The binder covers a largely helical surface of its target, a bacterial DUF4911 domain-containing protein. Two helices and a short loop present a patch of aliphatic and aromatic side chains, bordered by charged ones. The binder is a nanobody (VHH), and residues are numbered sequentially along each chain, without an antibody numbering scheme.

Target sequence: MIFKLIDDNKKVKMVKKYYKLKRKDISIIQFIIEGYEGMATVTTTDPRAAIIQVSIIPDFLSEIKNVINDLKNKYQMEEINYPEKQQQV

Starting nanobody sequence: QVQLQESGGGLVQPGGSLRLSCAASGRTISDFSASWFRQAPGKEREFVAVARRRGGRTFYADSVQGRFTVSRDDAKNTVYLQMNSLKPEDTAVYYCAILEIRPGPSFTVYWGQGTQVTVSS

Modelled complex:
Amino acid sequence: MIFKLIDDNKKVKMVKKYYKLKRKDISIIQFIIEGYEGMATVTTTDPRAAIIQVSIIPDFLSEIKNVINDLKNKYQMEEINYPEKQQQV
Amino acid sequence: QVQLQESGGGLVQPGGSLRLSCAASGRTISDFSASWFRQAPGKEREFVAVARRRGGRTFYADSVQGRFTVSRDDAKNTVYLQMNSLKPEDTAVYYCAILEIRPGPSFTVYWGQGTQVTVSS
Repeated sequence: MIFKLIDDNKKVKMVKKYYKLKRKDISIIQFIIEGYEGMATVTTTDPRAAIIQVSIIPDFLSEIKNVINDLKNKYQMEEINYPEKQQQV
Repeated sequence: QVQLQESGGGLVQPGGSLRLSCAASGRTISDFSASWFRQAPGKEREFVAVARRRGGRTFYADSVQGRFTVSRDDAKNTVYLQMNSLKPEDTAVYYCAILEIRPGPSFTVYWGQGTQVTVSS
């Protein structure tokens, strides 16, 4: 269960990547990425700016990168650097 | 490959209930994640609920948590959305979405045509 893994994985170093999207696309992109159960989760980090965090289990980094590359062919997605500490200023 | 037909929409008073159905044909969808989205006039399509493939967890948007229940009947190849305690804010076209994942990785999202839900006194 991906949510149970997230709780257990707080002791495991997850790979976190951040993307800027169109707001209308957040839900469908999350639906697609989280369809790869046990590999990654998506959190909306800034709903106004349409920034999501993708938290990836390291063993599946290469597979999730491929999913994201395919998503970039269908949606406007741009990887960004996002400091976690600034999401609530 | 997969055709989706939503049904069960209609006009209902506030506080009422509706059950939406999404019947799939062409292929068995028990191994696919199923979700409900909705779109109100002038607004973006938004997530409502997901029933991950058989044995998976359900998940809800905050605005419907505790009022809506997503479920699946894999023997009937059908996904349901039970909507209770309906509010005018729930007025929207409701869409079923099915996610097929293949090796590669590869995926396809199948969409239904939508069913109108109107909550009005």

At the outset, the nanobody's CDR3 lies across the target's Phe31, Ile32, Gly35 and Tyr36 and reaches Val67 and Leu71 on the other helix. Framework residues cover target Ile28, while CDR2 arginines pair with target Glu34 and Glu37. All structures here are models, and every effect on binding is a computed estimate that no experiment has checked. Each candidate is made from the best design so far, the incumbent, and compared with it.

The first candidate carries L99Q in CDR3, and predicted affinity is much lower. The binder's Leu99 rests against target Phe31 and Ile32, whereas with glutamine the model finds no reliable binding arrangement. A polar amide is probably a poor partner for these hydrocarbon surfaces, which cannot replace its hydrogen bonds to water.

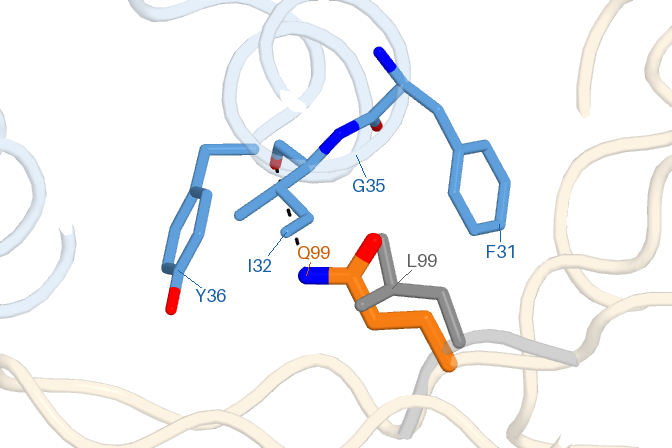
L99Q beside target Phe31, Ile32, Gly35 and Tyr36, with the old side chain in gray, the new one in orange and target residues in blue. In every panel, a dashed line is a polar contact in that particular model; the text goes by what most predictions agree on, which may be fewer bonds.

Two CDR1 substitutions, F32M and S33D, are together predicted to strengthen binding. Binder position 32 makes no consistent contact with the target as either phenylalanine or methionine. At position 33, serine only grazes target Phe31, while aspartate packs against it. That closer fit may help, but an indirect effect of methionine on the loop cannot be excluded. This candidate becomes the incumbent.

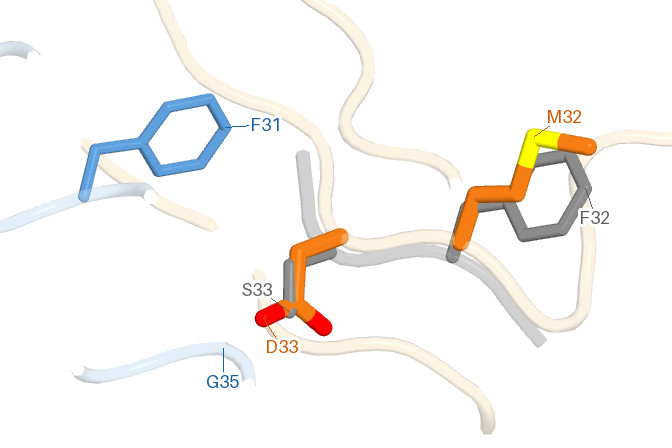
S33D and F32M, shown with target Phe31 and Gly35.

With F107L and V109Q in CDR3, the modelled interface deteriorates sharply. The incumbent's Phe107 contacts target Ile32, Val67, Asp70 and Leu71, and its Val109 contacts Ile28 and Ile32. The candidate cannot be placed with confidence. Removing a ring and introducing an amide could each disturb this mostly nonpolar region, and the pair does not separate their effects.

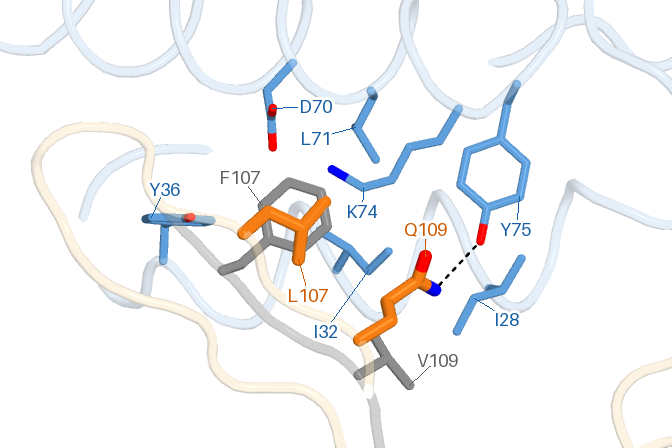
F107L and V109Q near target Ile28, Ile32, Asp70 and Leu71.

L99Y is predicted to weaken binding greatly. The leucine's fit against target Phe31 and Ile32 gives way to an uncertain pose. Tyrosine offers ample nonpolar surface, but its rigid ring and hydroxyl may be hard to accommodate where a branched aliphatic chain sits.

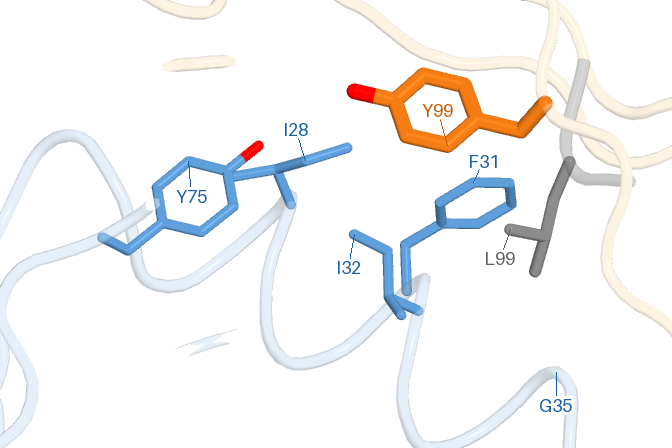
L99Y among target Ile28, Phe31, Ile32 and Gly35.

For D33W in CDR1, the predicted effect is negative. The binder's aspartate touches only target Phe31, while tryptophan also reaches Glu34, Gly35 and Glu37, forming a hydrogen bond to the last. These additions do not explain the decline. Perhaps the indole shields acidic groups from water at too high a cost, since a broader contact is not necessarily a more favorable one.

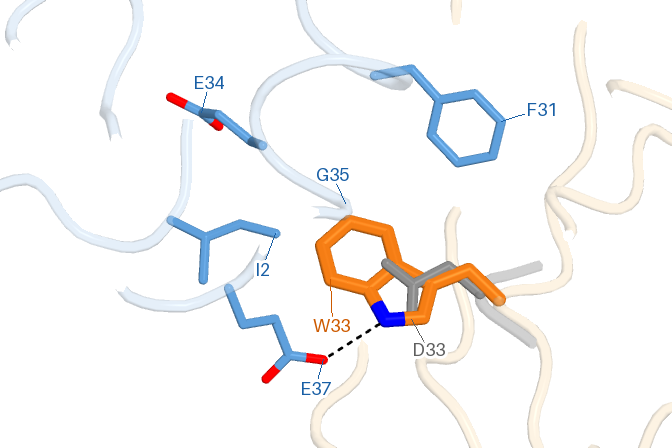
D33W with target Phe31, Glu34, Gly35 and Glu37.

Combining R57I in CDR2 with V109Y in CDR3 gives far lower predicted affinity. The binder's Arg57 has no lasting target contact, while Val109 sits against target Ile28 and Ile32. No dependable pose emerges for the candidate. Crowding by tyrosine is a plausible cause, although the CDR2 substitution may contribute.

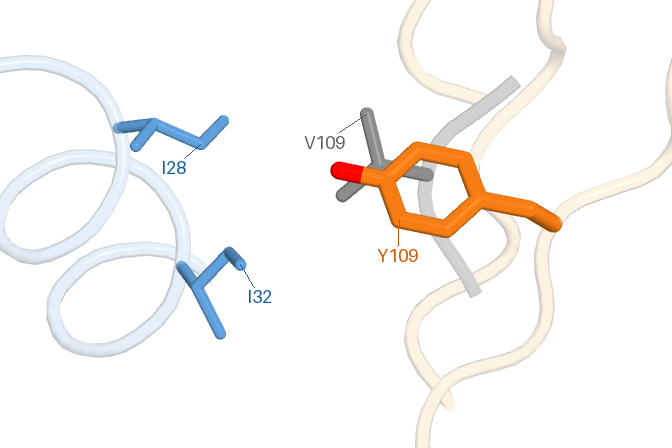
V109Y next to target Ile28 and Ile32.

The single substitution V109N has a strongly negative predicted effect. Valine's packing against target Ile28 and Ile32 is replaced by a complex the model cannot settle. Asparagine is close to valine in size, which suggests that this site needs valine's nonpolar character, its branched shape, or both.

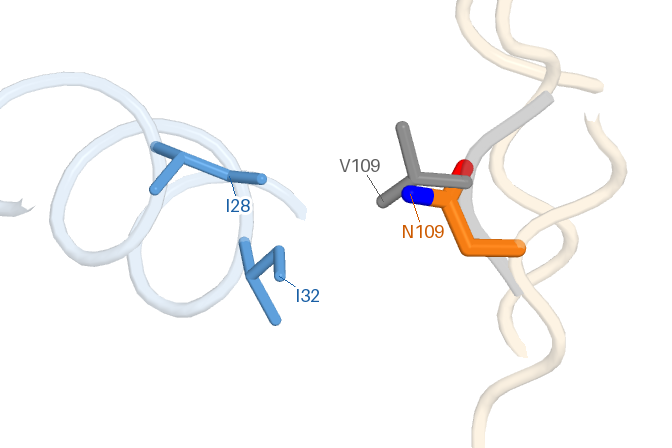
V109N beside target Ile28 and Ile32.

R52E in CDR2 and P105G in CDR3 together leave predicted affinity about the same. The binder's Arg52 forms a salt bridge with target Glu37, and glutamate puts a like charge there instead. Pro105 packs against target Tyr36, Glu63, Asn66 and Val67. Glycine gives this up but makes a backbone hydrogen bond to Glu63, and the binder's Gly104 gains one to Asn66. The effects may offset each other or may all be small. The incumbent stays.

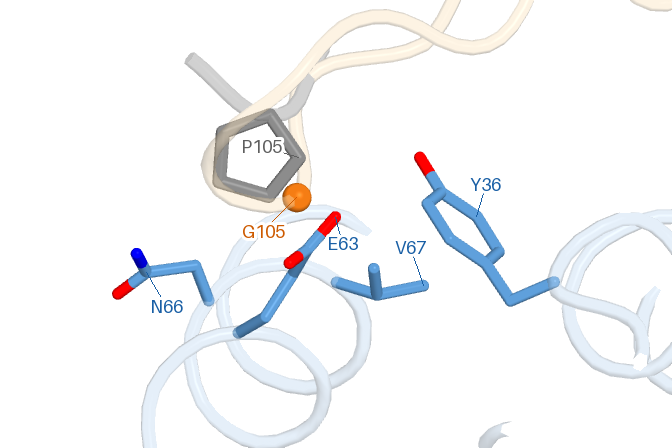
P105G with target Tyr36, Glu63, Asn66 and Val67.

The modelled interface deteriorates with R53I in CDR2 and F107V in CDR3. Isoleucine loses the hydrogen bond from the binder's Arg53 to the backbone of target Gly35. Valine keeps only Ile32 among the phenylalanine's packing partners, though its backbone bonds to target Asp70 and Lys74. Elsewhere, binder Arg52 bonds to the Phe31 backbone and Arg57 pairs with Glu37, while binder Ser106 and Val109 lose Tyr36 and Ile28, respectively. The new polar contacts apparently fail to repay the combined losses.

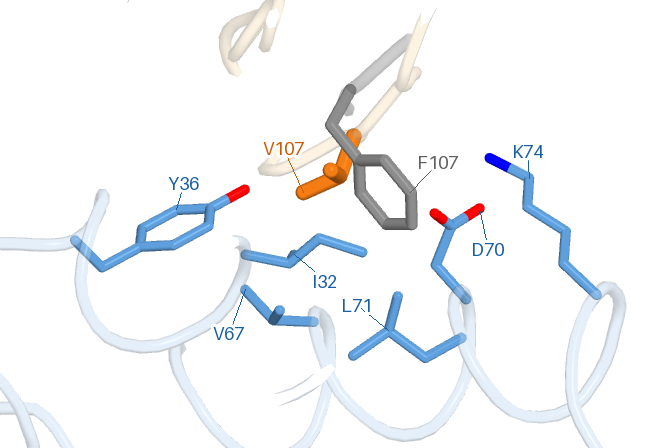
F107V near target Ile32, Val67, Asp70, Leu71 and Lys74.

A candidate with R53Y and L99H is predicted to weaken binding severely. The incumbent uses these positions to bond to the target's Gly35 backbone and to cover Phe31 and Ile32, and the candidate has no trustworthy pose. A polar ring at binder position 99 would fit the pattern of earlier losses there, but its share is unknown.

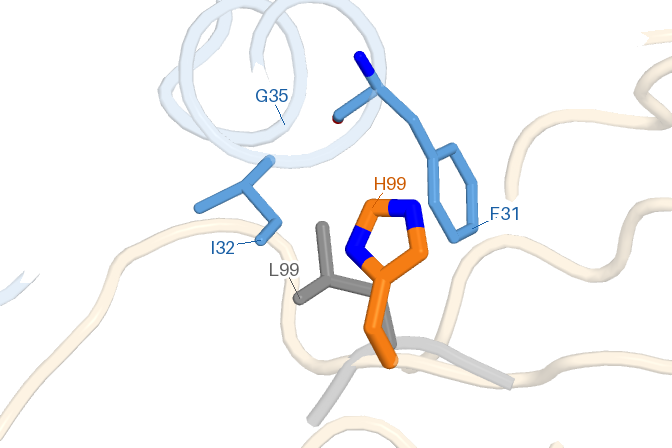
L99H, with the variant laid onto the earlier design's pose, beside target Phe31, Ile32 and Gly35.

I101R in CDR3 has essentially no predicted effect. Like isoleucine, arginine lies against target Gly35 and Tyr36, and it adds a hydrogen bond to the Gly35 backbone. Hydrogen bonds also appear from binder Arg52, Gly104 and Phe107 to target Glu34, Asn66 and Asp70, respectively, while binder Glu44 loses one to Lys24. Arginine's long aliphatic stem probably stands in for isoleucine. The substitution is not retained.

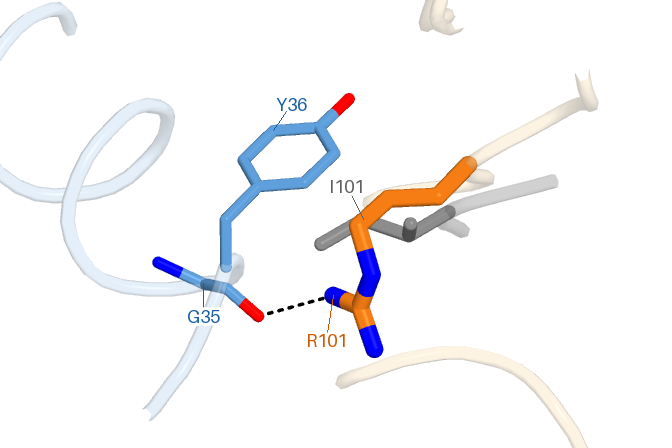
I101R against target Gly35 and Tyr36.

Predicted affinity is lower with S35R in CDR1. Arginine keeps the serine's contact with target Phe31 and adds a salt bridge to Glu34, whose backbone also accepts a hydrogen bond from binder Arg52. Around Phe31, the binder's Ala97 gains contact and Val50 loses it. The bulky, charged side chain may disturb the seating of that ring more than the ion pair can compensate.

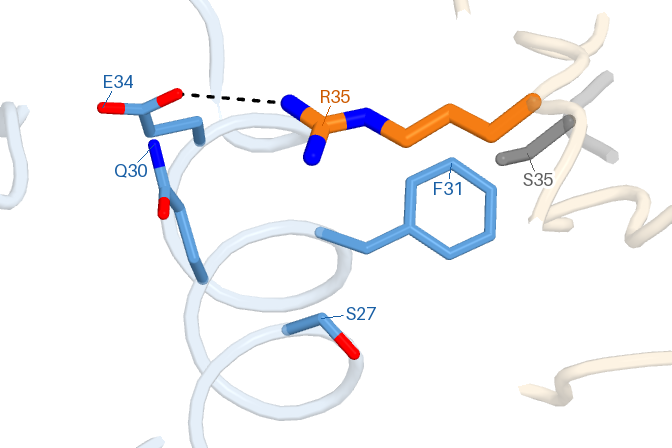
S35R with target Ser27, Gln30, Phe31 and Glu34.

With S35A at the same position, the modelled interface improves. Alanine packs against target Phe31 just as serine does, so the contacts alone do not account for the gain. A reasonable inference is that a small side chain without a hydroxyl is easier to bury against the aromatic ring. This candidate becomes the incumbent, carrying Met32, Asp33 and Ala35.

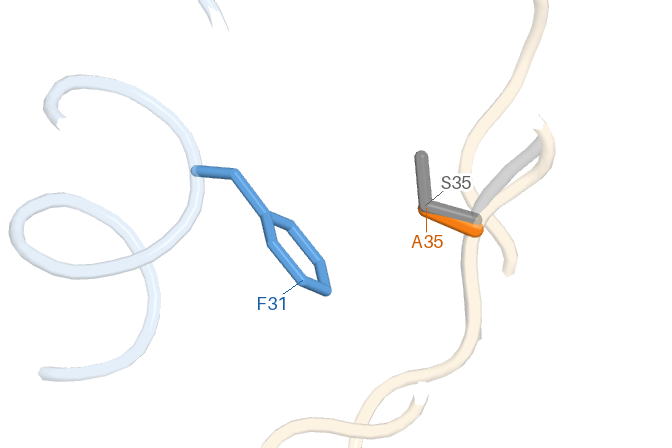
S35A beside target Phe31.

The CDR3 pair I101L and P105A leaves the modelled interface about as favorable as before. Leucine preserves isoleucine's contacts with target Gly35 and Tyr36. Alanine keeps proline's contacts with target Asn66 and Val67 but no longer reaches Tyr36 or Glu63. This stretch of the loop seems tolerant of modest changes in shape, and the incumbent stands.

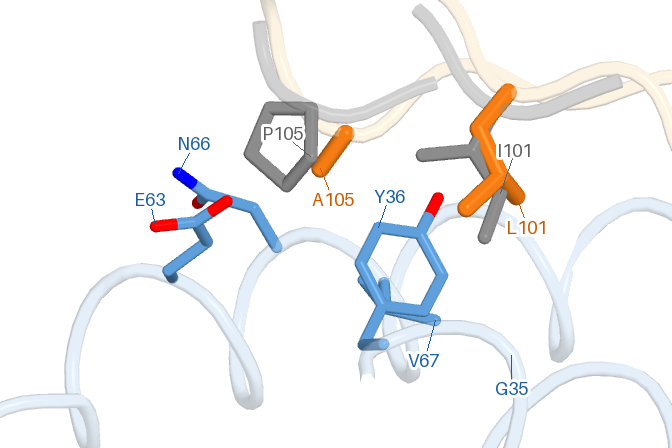
P105A and I101L near target Gly35, Tyr36, Glu63, Asn66 and Val67.

For D33W together with L99W, the predicted effect is large and negative. In the incumbent both positions touch target Phe31, and Leu99 also meets Ile32. With two indoles, the bound arrangement becomes uncertain. D33W alone gave a smaller decline on an earlier incumbent, so extra crowding at binder position 99 is a likely contributor.

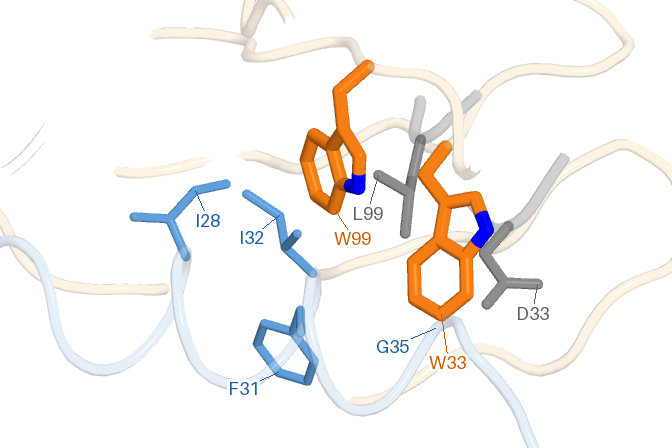
L99W and D33W with target Ile28, Phe31, Ile32 and Gly35.

F107L on its own makes predicted affinity much lower. The binder's Phe107 spans target Ile32, Val67, Asp70, Leu71 and Lys74, and the leucine variant yields no convincing pose. The flat ring appears to bridge the two helices in a way that aliphatic replacements do not. Size cannot be the whole explanation, because the candidate with the smaller valine, alongside R53I, kept a pose and declined less.

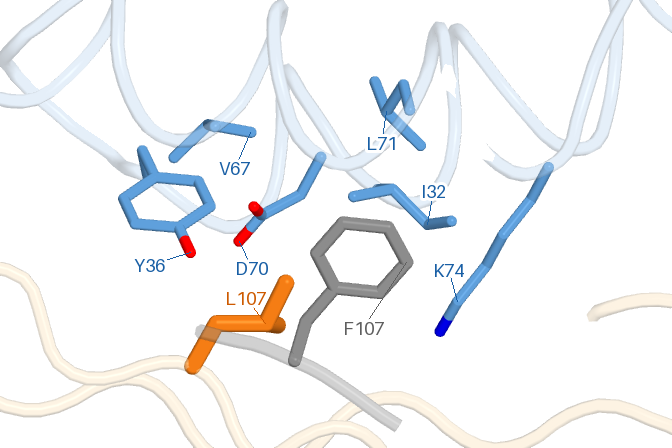
F107L among target Ile32, Val67, Asp70, Leu71 and Lys74.

D33T and A35S in CDR1 are together predicted to weaken binding markedly. Threonine scarcely reaches target Phe31, while the restored serine still contacts it. Binder Arg53 loses its bond to Gly35, Pro105 loses Glu63 and Phe107 loses Val67, although Arg52 and Ala97 gain contact with Glu37 and Phe31, respectively. The decline exceeds the earlier gain from S35A, suggesting that threonine adds a cost of its own.

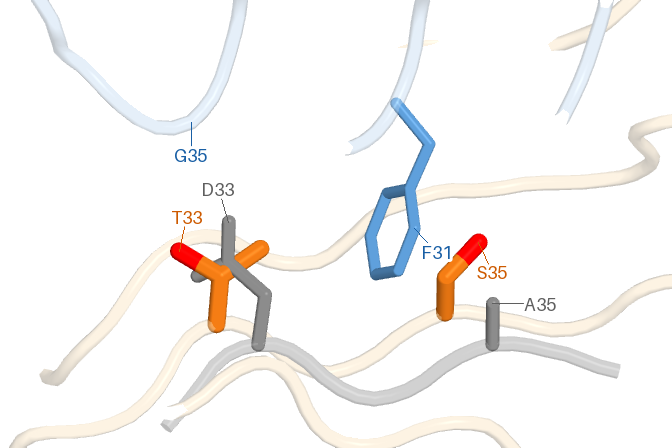
D33T and A35S beside target Phe31 and Gly35.

Tried alone, P105G leaves predicted affinity effectively unchanged. Proline's packing against target Tyr36, Glu63, Asn66 and Val67 gives way to a backbone hydrogen bond with Tyr36, and binder Arg52 loses a salt bridge to Glu34. Neither the proline ring nor that ion pair appears essential, which also hints that the earlier R52E costs little. The incumbent is kept.

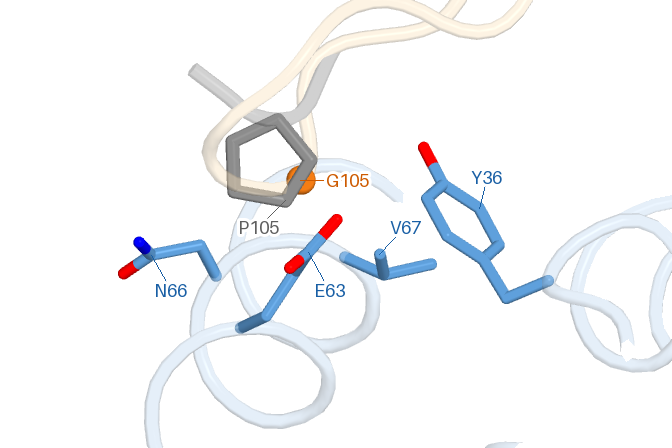
P105G near target Tyr36, Glu63, Asn66 and Val67.

The predicted effect of P105H is positive. Histidine gives up proline's contacts with target Asn66 and Val67, but still packs against Tyr36 and Glu63 and adds a backbone hydrogen bond to Tyr36. Binder Ser106 loses its own bond to Tyr36, and Arg52 its salt bridge to Glu34. Unlike proline, histidine has a backbone NH, and unlike glycine or alanine, it reaches Tyr36 and Glu63 with its side chain. That combination may explain the gain, and the candidate becomes the incumbent.

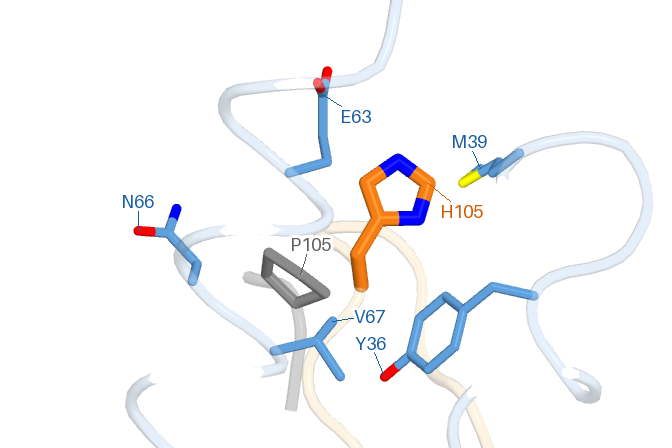
P105H with target Tyr36, Met39, Glu63, Asn66 and Val67.

This design, carrying F32M, S33D, S35A and P105H, is the best overall. Its interface is modelled with confidence, and its predicted affinity is much higher than that of the starting nanobody.

Final nanobody sequence: QVQLQESGGGLVQPGGSLRLSCAASGRTISDMDAAWFRQAPGKEREFVAVARRRGGRTFYADSVQGRFTVSRDDAKNTVYLQMNSLKPEDTAVYYCAILEIRPGHSFTVYWGQGTQVTVSS

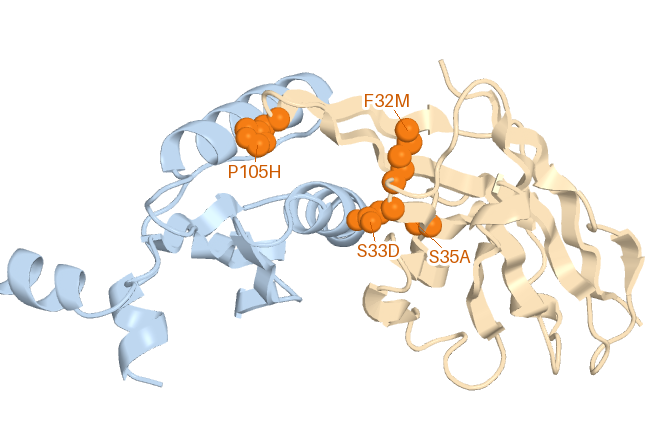
The whole final complex, with the target in pale blue, the binder in pale orange and the side chains that differ from the start as orange spheres.

The predictions favor a binder that closely fits the target's Ile28, Phe31, Ile32 and Leu71. On the binder, this means leucine at 99, phenylalanine at 107 and valine at 109, supported by Phe37, Val50 and Trp111. Every candidate that alters one of those three CDR3 positions fares worse in the models. Beside target Phe31, binder position 35 does best with small, nonpolar alanine, and position 33 with aspartate, though its benefit is seen only together with Met32.

Toward target Gly35, Tyr36 and Glu63, the models allow more variety. Binder position 101 accepts isoleucine, leucine or arginine, and position 105 accepts small residues but prefers histidine. Arg53, which bonds to the target's Gly35 backbone and pairs with Glu37, is reasonable to keep, although it is never changed alone. The predictions argue against polar or bulky replacements at 99 and 109, against losing the ring at 107, and against large side chains at 33 or 35, even when they bring a new hydrogen bond or salt bridge.